Designing a minibinder against a bacterial DUF6879 domain-containing protein

How does a small protein grip a surface that offers so many short side chains? This site on a bacterial DUF6879 domain-containing protein is largely helical, with alanines, leucines and a proline bordered by loops and acidic groups. A binder must fit that shape while accommodating its charges and backbone. All structures and binding effects here come from computation, not from experiment.

Target sequence: MNEISDDEFERLLTEFEHSSDHLETRDAYGTAVELPHMAQWAAGEPDDLEWLQGWCSTLGEHIAAGRSVRRARIVSEPLSDYQRWSHSIADPMVAAGEDIRWVPRRLVSSIGIPGNDFYLFDDRAVVFLHYAGNGLGTAKTISSDLHDIALCRNAFESVWALAIPHREYQPV

Starting binder, 77 residues: SHALRALRVLLDFIRDFPPDYPELKEAIEILFRGIKKAAKDMGLEEFKERVKRELEEEYPEEVVERAYRDFKEWIRR

The predicted pose of the binder on its target:
């Protein structure tokens, strides 16, 4: 088990050479910085999304360097409040070049998927994201094992083939 | 409706996160503002009935009790 720190993970997100493929499988996450913003949305208060600008800037750098950034979101329908909110704020990242796609969970019943969310960097390193039962992030582990890489590559591409681009996805 | 969305999200946050979780206090205060507005806009009796119906069907009693105490305290400020 090769646990990595948040700083090590942030370096991977910034410094990968060619591609970042991220598979998300949960209907809700407990990311602390998101809580006030999701609360604004739930309360009907405006959010100018300035807090996303750092990530959008990083995305712009990746796109300018010719890199690929893909995010596949497996979701249950009707959407959870979390995923309705996350859908409502995705436009800045899509405009910055992140390829965000949505896939209803009912469409992926027959796809073999790892037990954890993951990032696959450059087809050479997988970071598995671990969550507590309530959705709080608990750890990140890295693997260069060829079995893990092949598993995540196959799962990501199978899901991606069914995934609906963000601007075409109509939430249910 | 939007009127009950803030309540649902509040109850989820109280259920899912410990009281000292980062950013939670600010999030709860925002949700209380939304709930207060919803109660005013909907009318108190209709709001009470929807809250009661939602809470009886979906949330543990201890989450409900915490939310009620916190909301009462906040209203008094």
């Amino acid at each position: 088990m090769n646990e990595i720190s948040d700083d090590e993970f942030e370096r991977l997100l910034t410094e990968f050479e060619h591609s970042s493929d991220h598979l998300e499988t949960r209907d809700a996450y407990g990311t602390a910085v998101e809580l006030p913003h999701m609360a604004q949305w739930a309360a009907g208060e405006p959010d100018d999304l300035e807090w996303l600008q750092g990530w959008c800037s990083t995305l712009g750098e990746h796109i300018a360097a010719g890199r690929s950034v893909r995010r596949a979101r497996i979701v249950s329908e009707p959407l959870s409040d979390y995923q309705r909110w996350s859908h409502s704020i995705a436009d800045p990242m899509v405009a910055a070049g992140e390829d965000i796609r949505w896939v209803p969970r009912r469409l992926v019943s027959s796809i073999g998927i790892p037990g954890n969310d993951f990032y696959l960097f450059d087809d050479r390193a997988v970071v598995f994201l671990h969550y507590a039962g309530n959705g709080l992030g608990t750890a990140k582990t890295i693997s260069s094992d060829l079995h893990d890489i092949a598993l995540c590559r196959n799962a990501f591409e199978s899901v991606w083939a069914l995934a609906i681009p963000h601007r075409e996805y109509q939430p249910v | 409706s939007h009127a009950l969305r803030a309540l649902r999200v509040l109850l989820d946050f109280i259920r899912d996160f410990p009281p000292d979780y980062p950013e939670l206090k600010e999030a709860i205060e925002i949700l209380f503002r939304g709930i207060k507005k919803a109660a005013k806009d909907m009318g108190l009796e209709e709001f009470k009935e929807r809250v009661k119906r939602e809470l009886e069907e979906e949330y543990p009693e201890e989450v409900v009790e915490r939310a009620y105490r916190d909301f009462k305290e906040w209203i008094r400020r």

Each step mutates the parent sequence, meaning the best binder so far, and is judged against it. Mutations are always in the binder.

Q: What happens with tryptophan in place of both Arg5 and Ala6, and valine in place of Phe17?

A: The variant underperforms badly in silico. In the parent, Arg5 in helix 1 hydrogen-bonds to the backbone of target Trp41, Ala6 grazes target Ala42 and Ala43, and loop residue Phe17 rests on target Gly30 and Leu35. The variant cannot be placed reliably, so its contacts offer no explanation.

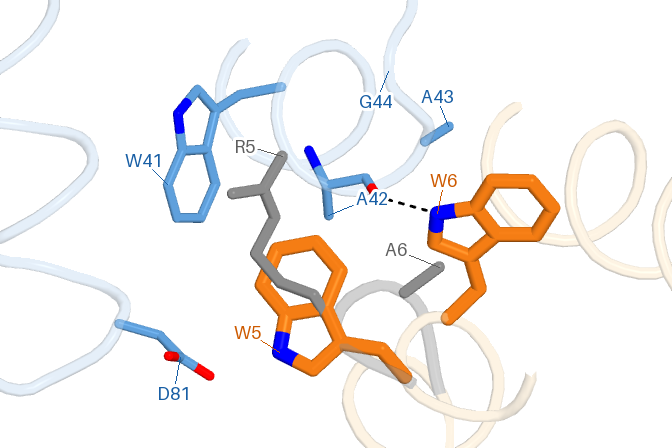
Tryptophans at binder positions 5 and 6 near target Trp41, Ala42 and Ala43, with old side chains gray, new ones orange and target residues blue. The close-ups each come from a single predicted structure, whose polar contacts are dashed; some don't hold up in repeat predictions, and the text doesn't count them.

Q: How does glutamate in place of Phe17 fare alone?

A: It is predicted to be strongly deleterious. Glu17 makes no lasting contact, and binder Phe13, Asp16 and Tyr21 also lose interactions. A carboxylate is probably a poor substitute for a ring covering the greasy target Leu35.

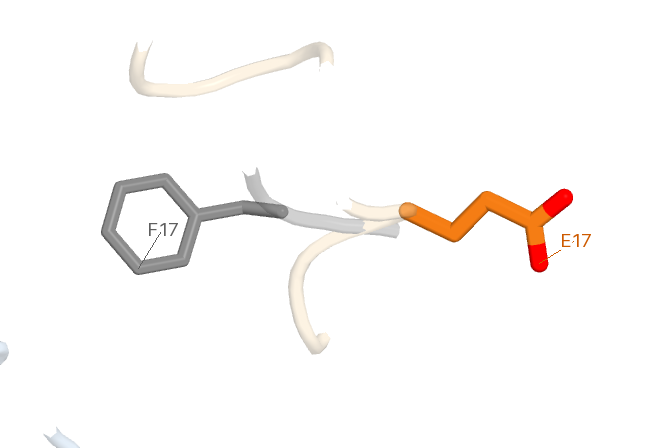
Glutamate in place of Phe17, with the old binder overlaid on the new pose and no target residue near enough to draw.

Q: What about serine in place of Val9, phenylalanine in place of Leu24 and glutamine in place of Arg33?

A: Binding is predicted to be far worse. Val9 sits against target Met38, Ala42 and Asp81, which serine only brushes. In helix 2, Phe24 loosens the contact with target Leu35, and Gln33 gives up the salt bridge to target Glu45. Any of these losses could contribute.

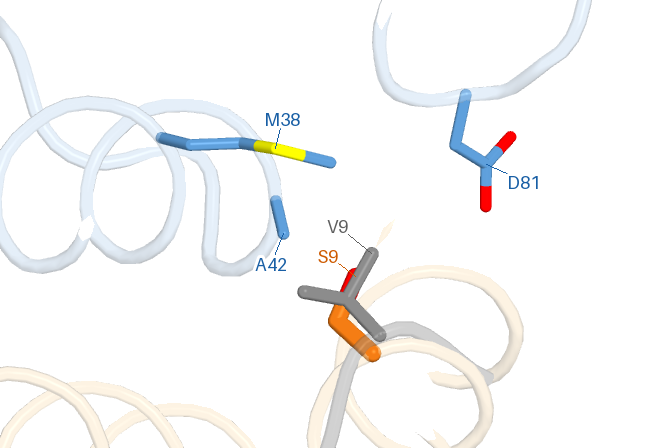
Serine in place of Val9, beside target Met38, Ala42 and Asp81.

Q: Suppose helix 2 takes serine in place of Glu26, phenylalanine in place of Ile30 and glutamine in place of Leu31?

A: This underperforms by a wide margin in silico. Ser26 largely lets go of target Pro36. Phe30 retains target Pro36 and Gln40 but loses Ala39, while Gln31 still meets that alanine, now with a polar side chain. Poorer nonpolar coverage may be responsible, even though binder Phe13 gains contact with the same alanine.

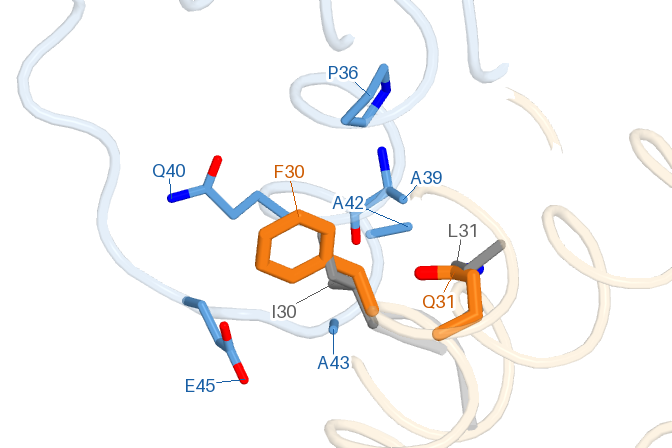
Phenylalanine in place of Ile30 and glutamine in place of Leu31, near target Pro36, Ala39 and Gln40.

Q: What follows from isoleucine in place of Arg8, phenylalanine in place of Pro22 and glutamine in place of Ala27?

A: The combination is predicted to be highly deleterious. The parent's Arg8 forms a salt bridge with target Asp81, Pro22 skims target Ala32 and Leu35, and Ala27 nestles against that leucine. Lost charge pairing or crowding is plausible, but no trustworthy pose emerges to distinguish them.

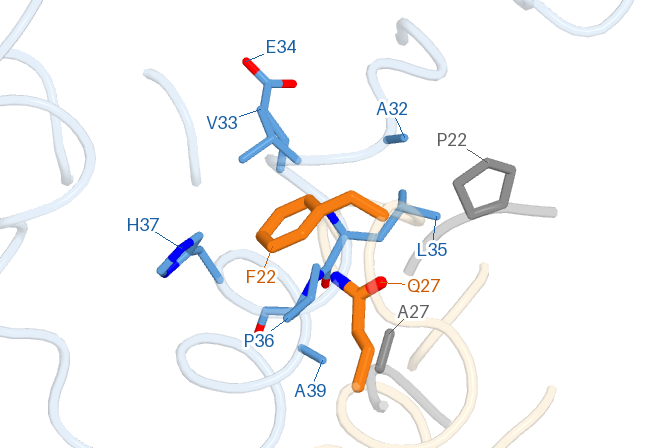
Glutamine in place of Ala27 and phenylalanine in place of Pro22, overlaid on the parent's pose near target Ala32, Leu35 and Pro36.

Q: How does phenylalanine in place of Ala6 compare?

A: It is predicted to be neutral. The ring turns a glancing touch on target Ala42 into firmer packing, so there seems to be room here but little to gain.

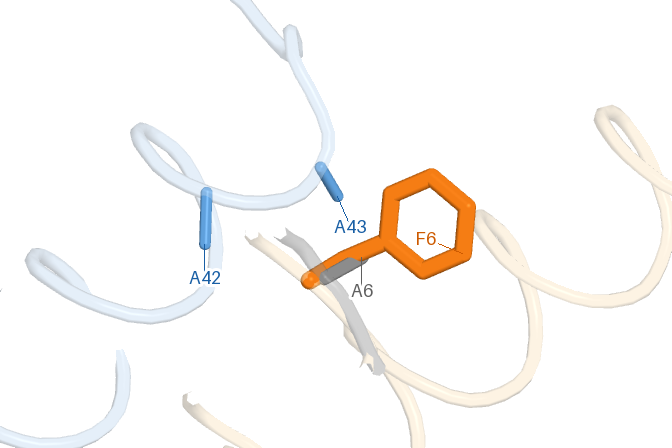
Phenylalanine in place of Ala6, beside target Ala42 and Ala43.

Q: What does asparagine in place of Asp16 do?

A: It performs about equally in silico. This helix 1 position keeps its backbone hydrogen bond with target Asn134 and adds some packing there. The negative charge appears dispensable.

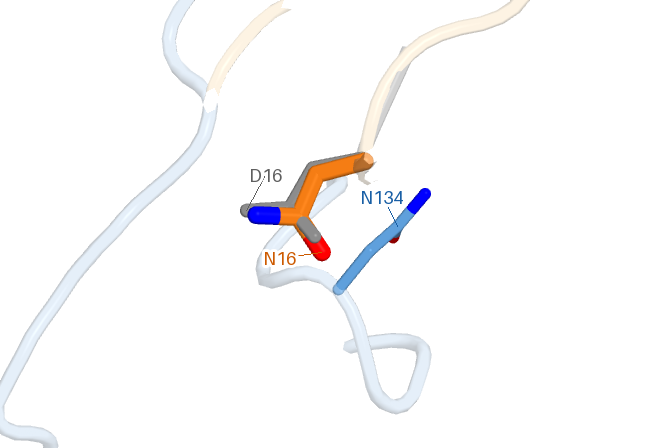
Asparagine in place of Asp16, beside target Asn134.

Q: And glutamine in place of Asp16?

A: This too is predicted to be neutral. The backbone bond with target Asn134 survives the longer amide, and binder Leu24 slips off target Leu35 at no evident cost.

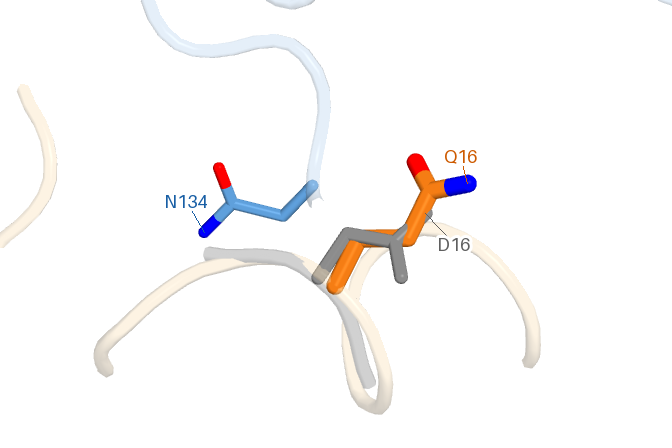
Glutamine in place of Asp16, beside target Asn134.

Q: What comes of methionine in place of both His2 and Leu24, with aspartate in place of Phe13?

A: The variant is predicted to bind worse. Phe13 in helix 1 covers target Leu35 and Met38, whereas aspartate abandons both and brings negative charge near target Asp81. That is a likely culprit, although Met2 also loses a faint touch on target Ala42 and Met24 hardly reaches target Leu35.

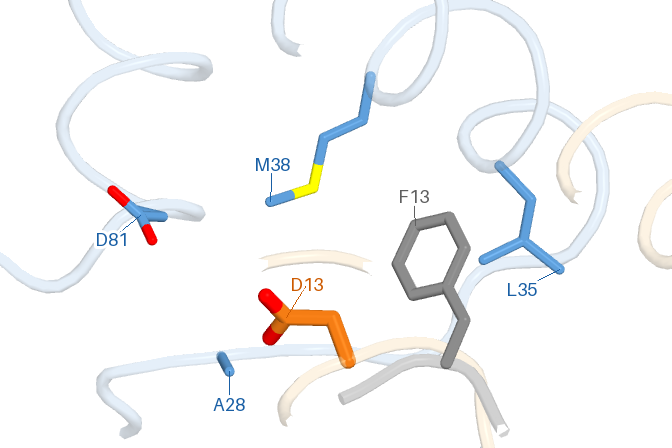
Aspartate in place of Phe13, near target Leu35, Met38 and Asp81.

Q: What if phenylalanine in place of Ala6 joins histidine in place of Asp16 and isoleucine in place of Tyr21?

A: Together they underperform in silico. Phe6 lies against target Ala42 and Ala43, and His16 keeps the backbone bond with target Asn134. The loop's Tyr21 had hydrogen-bonded to target Gly30 and covered target Ala32, Leu35 and Leu136, a patch that isoleucine scarcely reaches. Since Phe6 alone was neutral, suspicion falls on the other mutations or their combination.

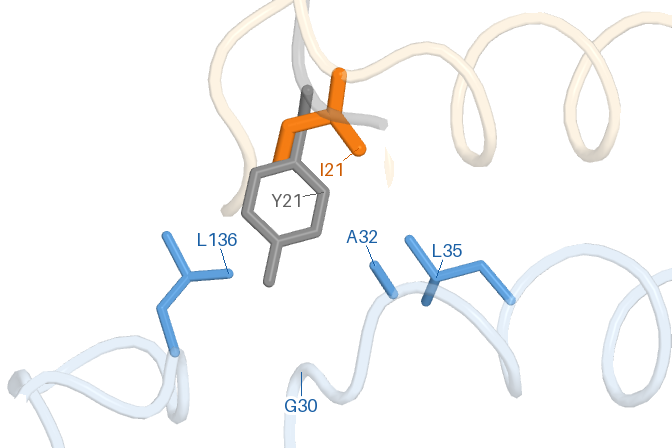
Isoleucine in place of Tyr21, near target Gly30, Ala32, Leu35 and Leu136.

Q: How does isoleucine in place of Arg5 fare?

A: It outperforms the parent in silico and becomes the new parent sequence. Ile5 still leans on target Trp41 and Ala42 but cannot hydrogen-bond to the tryptophan's backbone, and binder Tyr21 loses its bond to target Gly30. A compact nonpolar group may be cheaper to bury, but the contacts do not explain the gain.

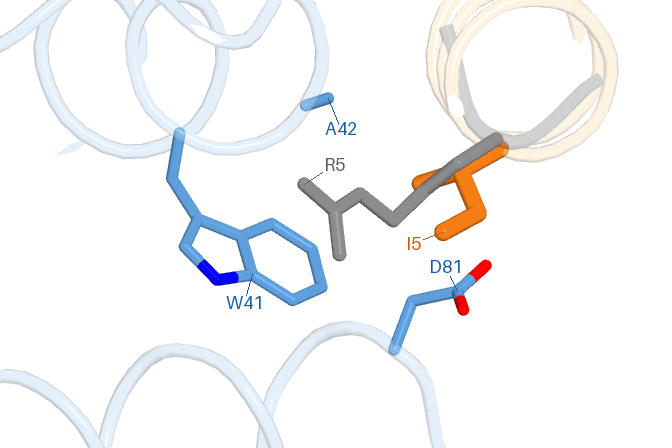
Isoleucine in place of Arg5, near target Trp41 and Ala42.

Q: What about methionine in place of Ser1, tyrosine in place of Glu58 and lysine in place of Glu62?

A: These are predicted to be deleterious together. None of the positions holds a contact with the target before or after, and binder Tyr21 even regains its bond to target Gly30. An effect on the binder's own fold or charge is possible.

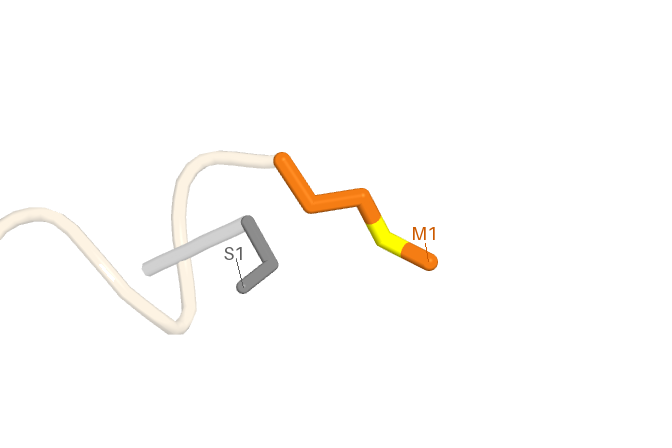
Methionine in place of Ser1, with no target residue near enough to draw.

Q: What happens with serine in place of both Ala6 and Glu23, and methionine in place of Arg8?

A: Predicted binding is much worse. Ser6 gains hydrogen bonds to the backbone of target Ala42 and Ala43, and the loop's Ser23 to that of target Ala32. However, Ser23 sheds packing on target Ala32 and Leu35, and Met8 forfeits the salt bridge to target Asp81. The added bonds apparently fail to compensate.

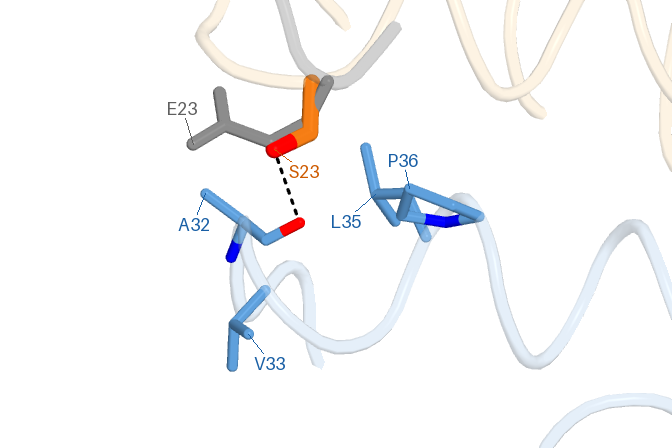
Serine in place of Glu23, near target Ala32, Leu35 and Pro36.

Q: What does glutamate in place of Asp16 do?

A: It is predicted to be strongly deleterious. Both the backbone bond and the packing with target Asn134 persist, so the contacts give no reason. Aspartate's charge and glutamine's length were each tolerated; perhaps the two together are not, though glutamine was tried on a different parent.

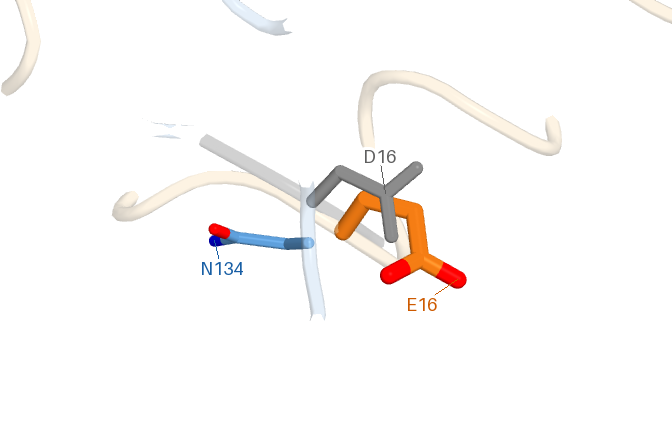
Glutamate in place of Asp16, beside target Asn134.

Q: And glutamate in place of Asp16 along with lysine in place of Arg8 and tyrosine in place of Phe17?

A: The trio underperforms heavily in silico. Lys8 preserves the salt bridge to target Asp81, Glu16 stays with target Asn134, and Tyr17 covers target Gly30, Leu35 and Leu136 as this parent's phenylalanine does. Glu16 was costly alone and could account for the result.

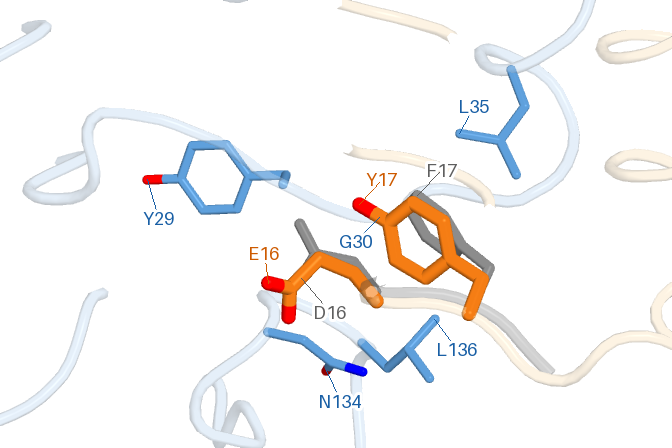
Tyrosine in place of Phe17 and glutamate in place of Asp16, near target Gly30, Leu35, Asn134 and Leu136.

Q: What follows from glutamate in place of Ala6, lysine in place of Arg8 and leucine in place of Arg33?

A: This variant is predicted to bind far worse, and its placement is too uncertain to assign contacts. Leucine cannot reproduce Arg33's salt bridge to target Glu45, and the added glutamate makes the binder less positive toward an acidic site. Either might matter, as might shortening the partner of target Asp81.

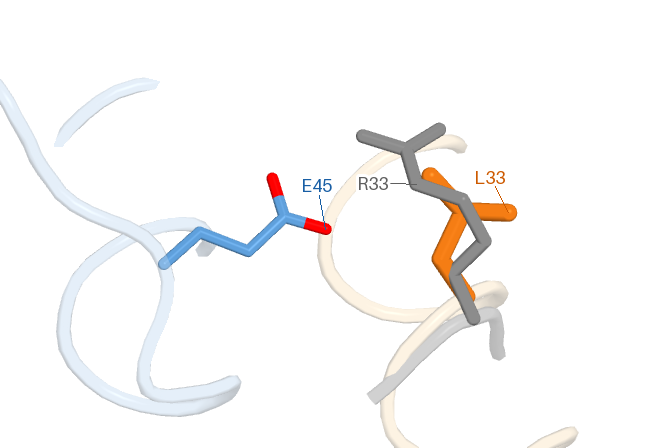
Leucine in place of Arg33, overlaid on the parent's pose near target Glu45.

Q: How does leucine in place of Tyr21 compare?

A: The mutation is predicted to be neutral. This parent's tyrosine rests on target Ala32 and Leu136, while leucine only brushes target Ala32 and Leu35. The ring seems inessential here, where its hydrogen bond is already absent.

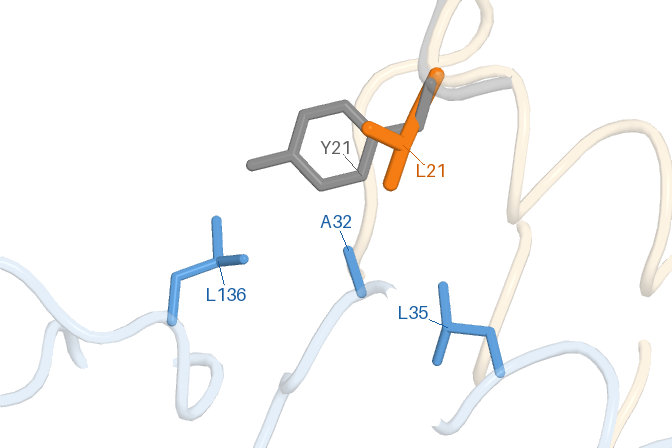
Leucine in place of Tyr21, near target Ala32, Leu35 and Leu136.

Q: What about arginine in place of Ile5, tyrosine in place of Phe17 and serine in place of Ala38?

A: The combination is predicted to be beneficial and is carried forward. Arg5 restores the hydrogen bond to the backbone of target Trp41, and binder Tyr21 recovers its bond to target Gly30. Tyr17 keeps the aromatic cover over target Gly30, Leu35 and Leu136, while Ser38 in helix 2 makes no lasting contact. Arginine previously trailed isoleucine, so the gain probably involves Tyr17 or Ser38, though neither was tested alone.

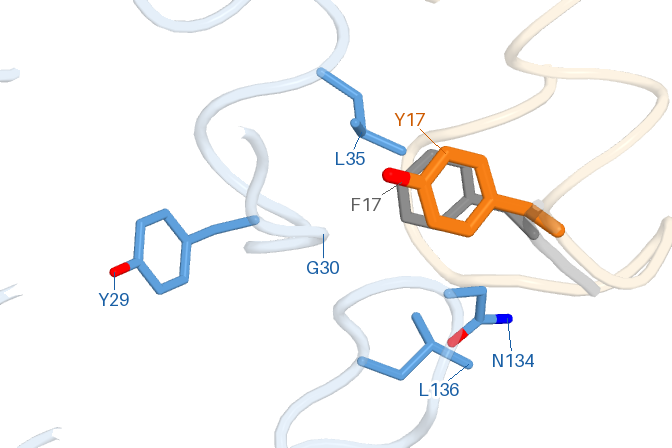
Tyrosine in place of Phe17, near target Gly30, Leu35 and Leu136.

That variant is the best overall. It differs from the start only by Tyr17 and Ser38, yet far outperforms it in silico, with a confidently modelled interface.

Final binder: SHALRALRVLLDFIRDYPPDYPELKEAIEILFRGIKKSAKDMGLEEFKERVKRELEEEYPEEVVERAYRDFKEWIRR

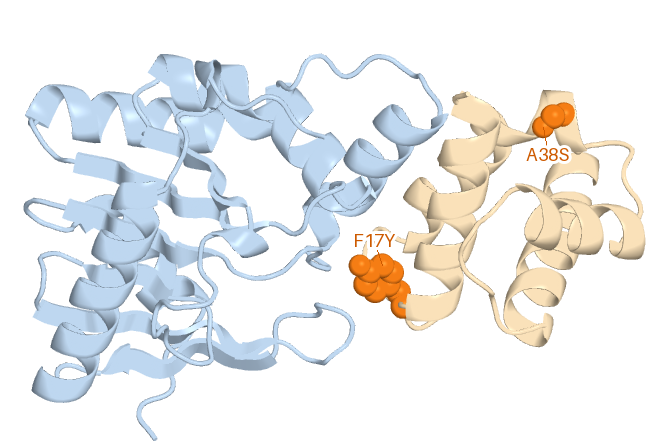
The final complex, with the target pale blue, the binder pale orange and side chains differing from the start as orange spheres.

What does this target want? The predictions favor nonpolar coverage of its Leu35, Pro36, Met38 and Ala39, supplied by binder Val9, Phe13, Leu24, Ala27, Ile30 and Leu31, together with an aromatic ring at position 17, tyrosine in the best design. They favor keeping binder Arg8 and Arg33 opposite target Asp81 and Glu45, although these, like most of the nonpolar residues, were changed only in groups. Position 5 accepts isoleucine or arginine against target Trp41, position 16 aspartate or an amide beside target Asn134, and position 21 tyrosine or, on the Ile5 parent, leucine. The predictions disfavor glutamate at 16 or 17 and, less certainly, aspartate at 13 or trading packing and salt bridges for extra hydrogen bonds.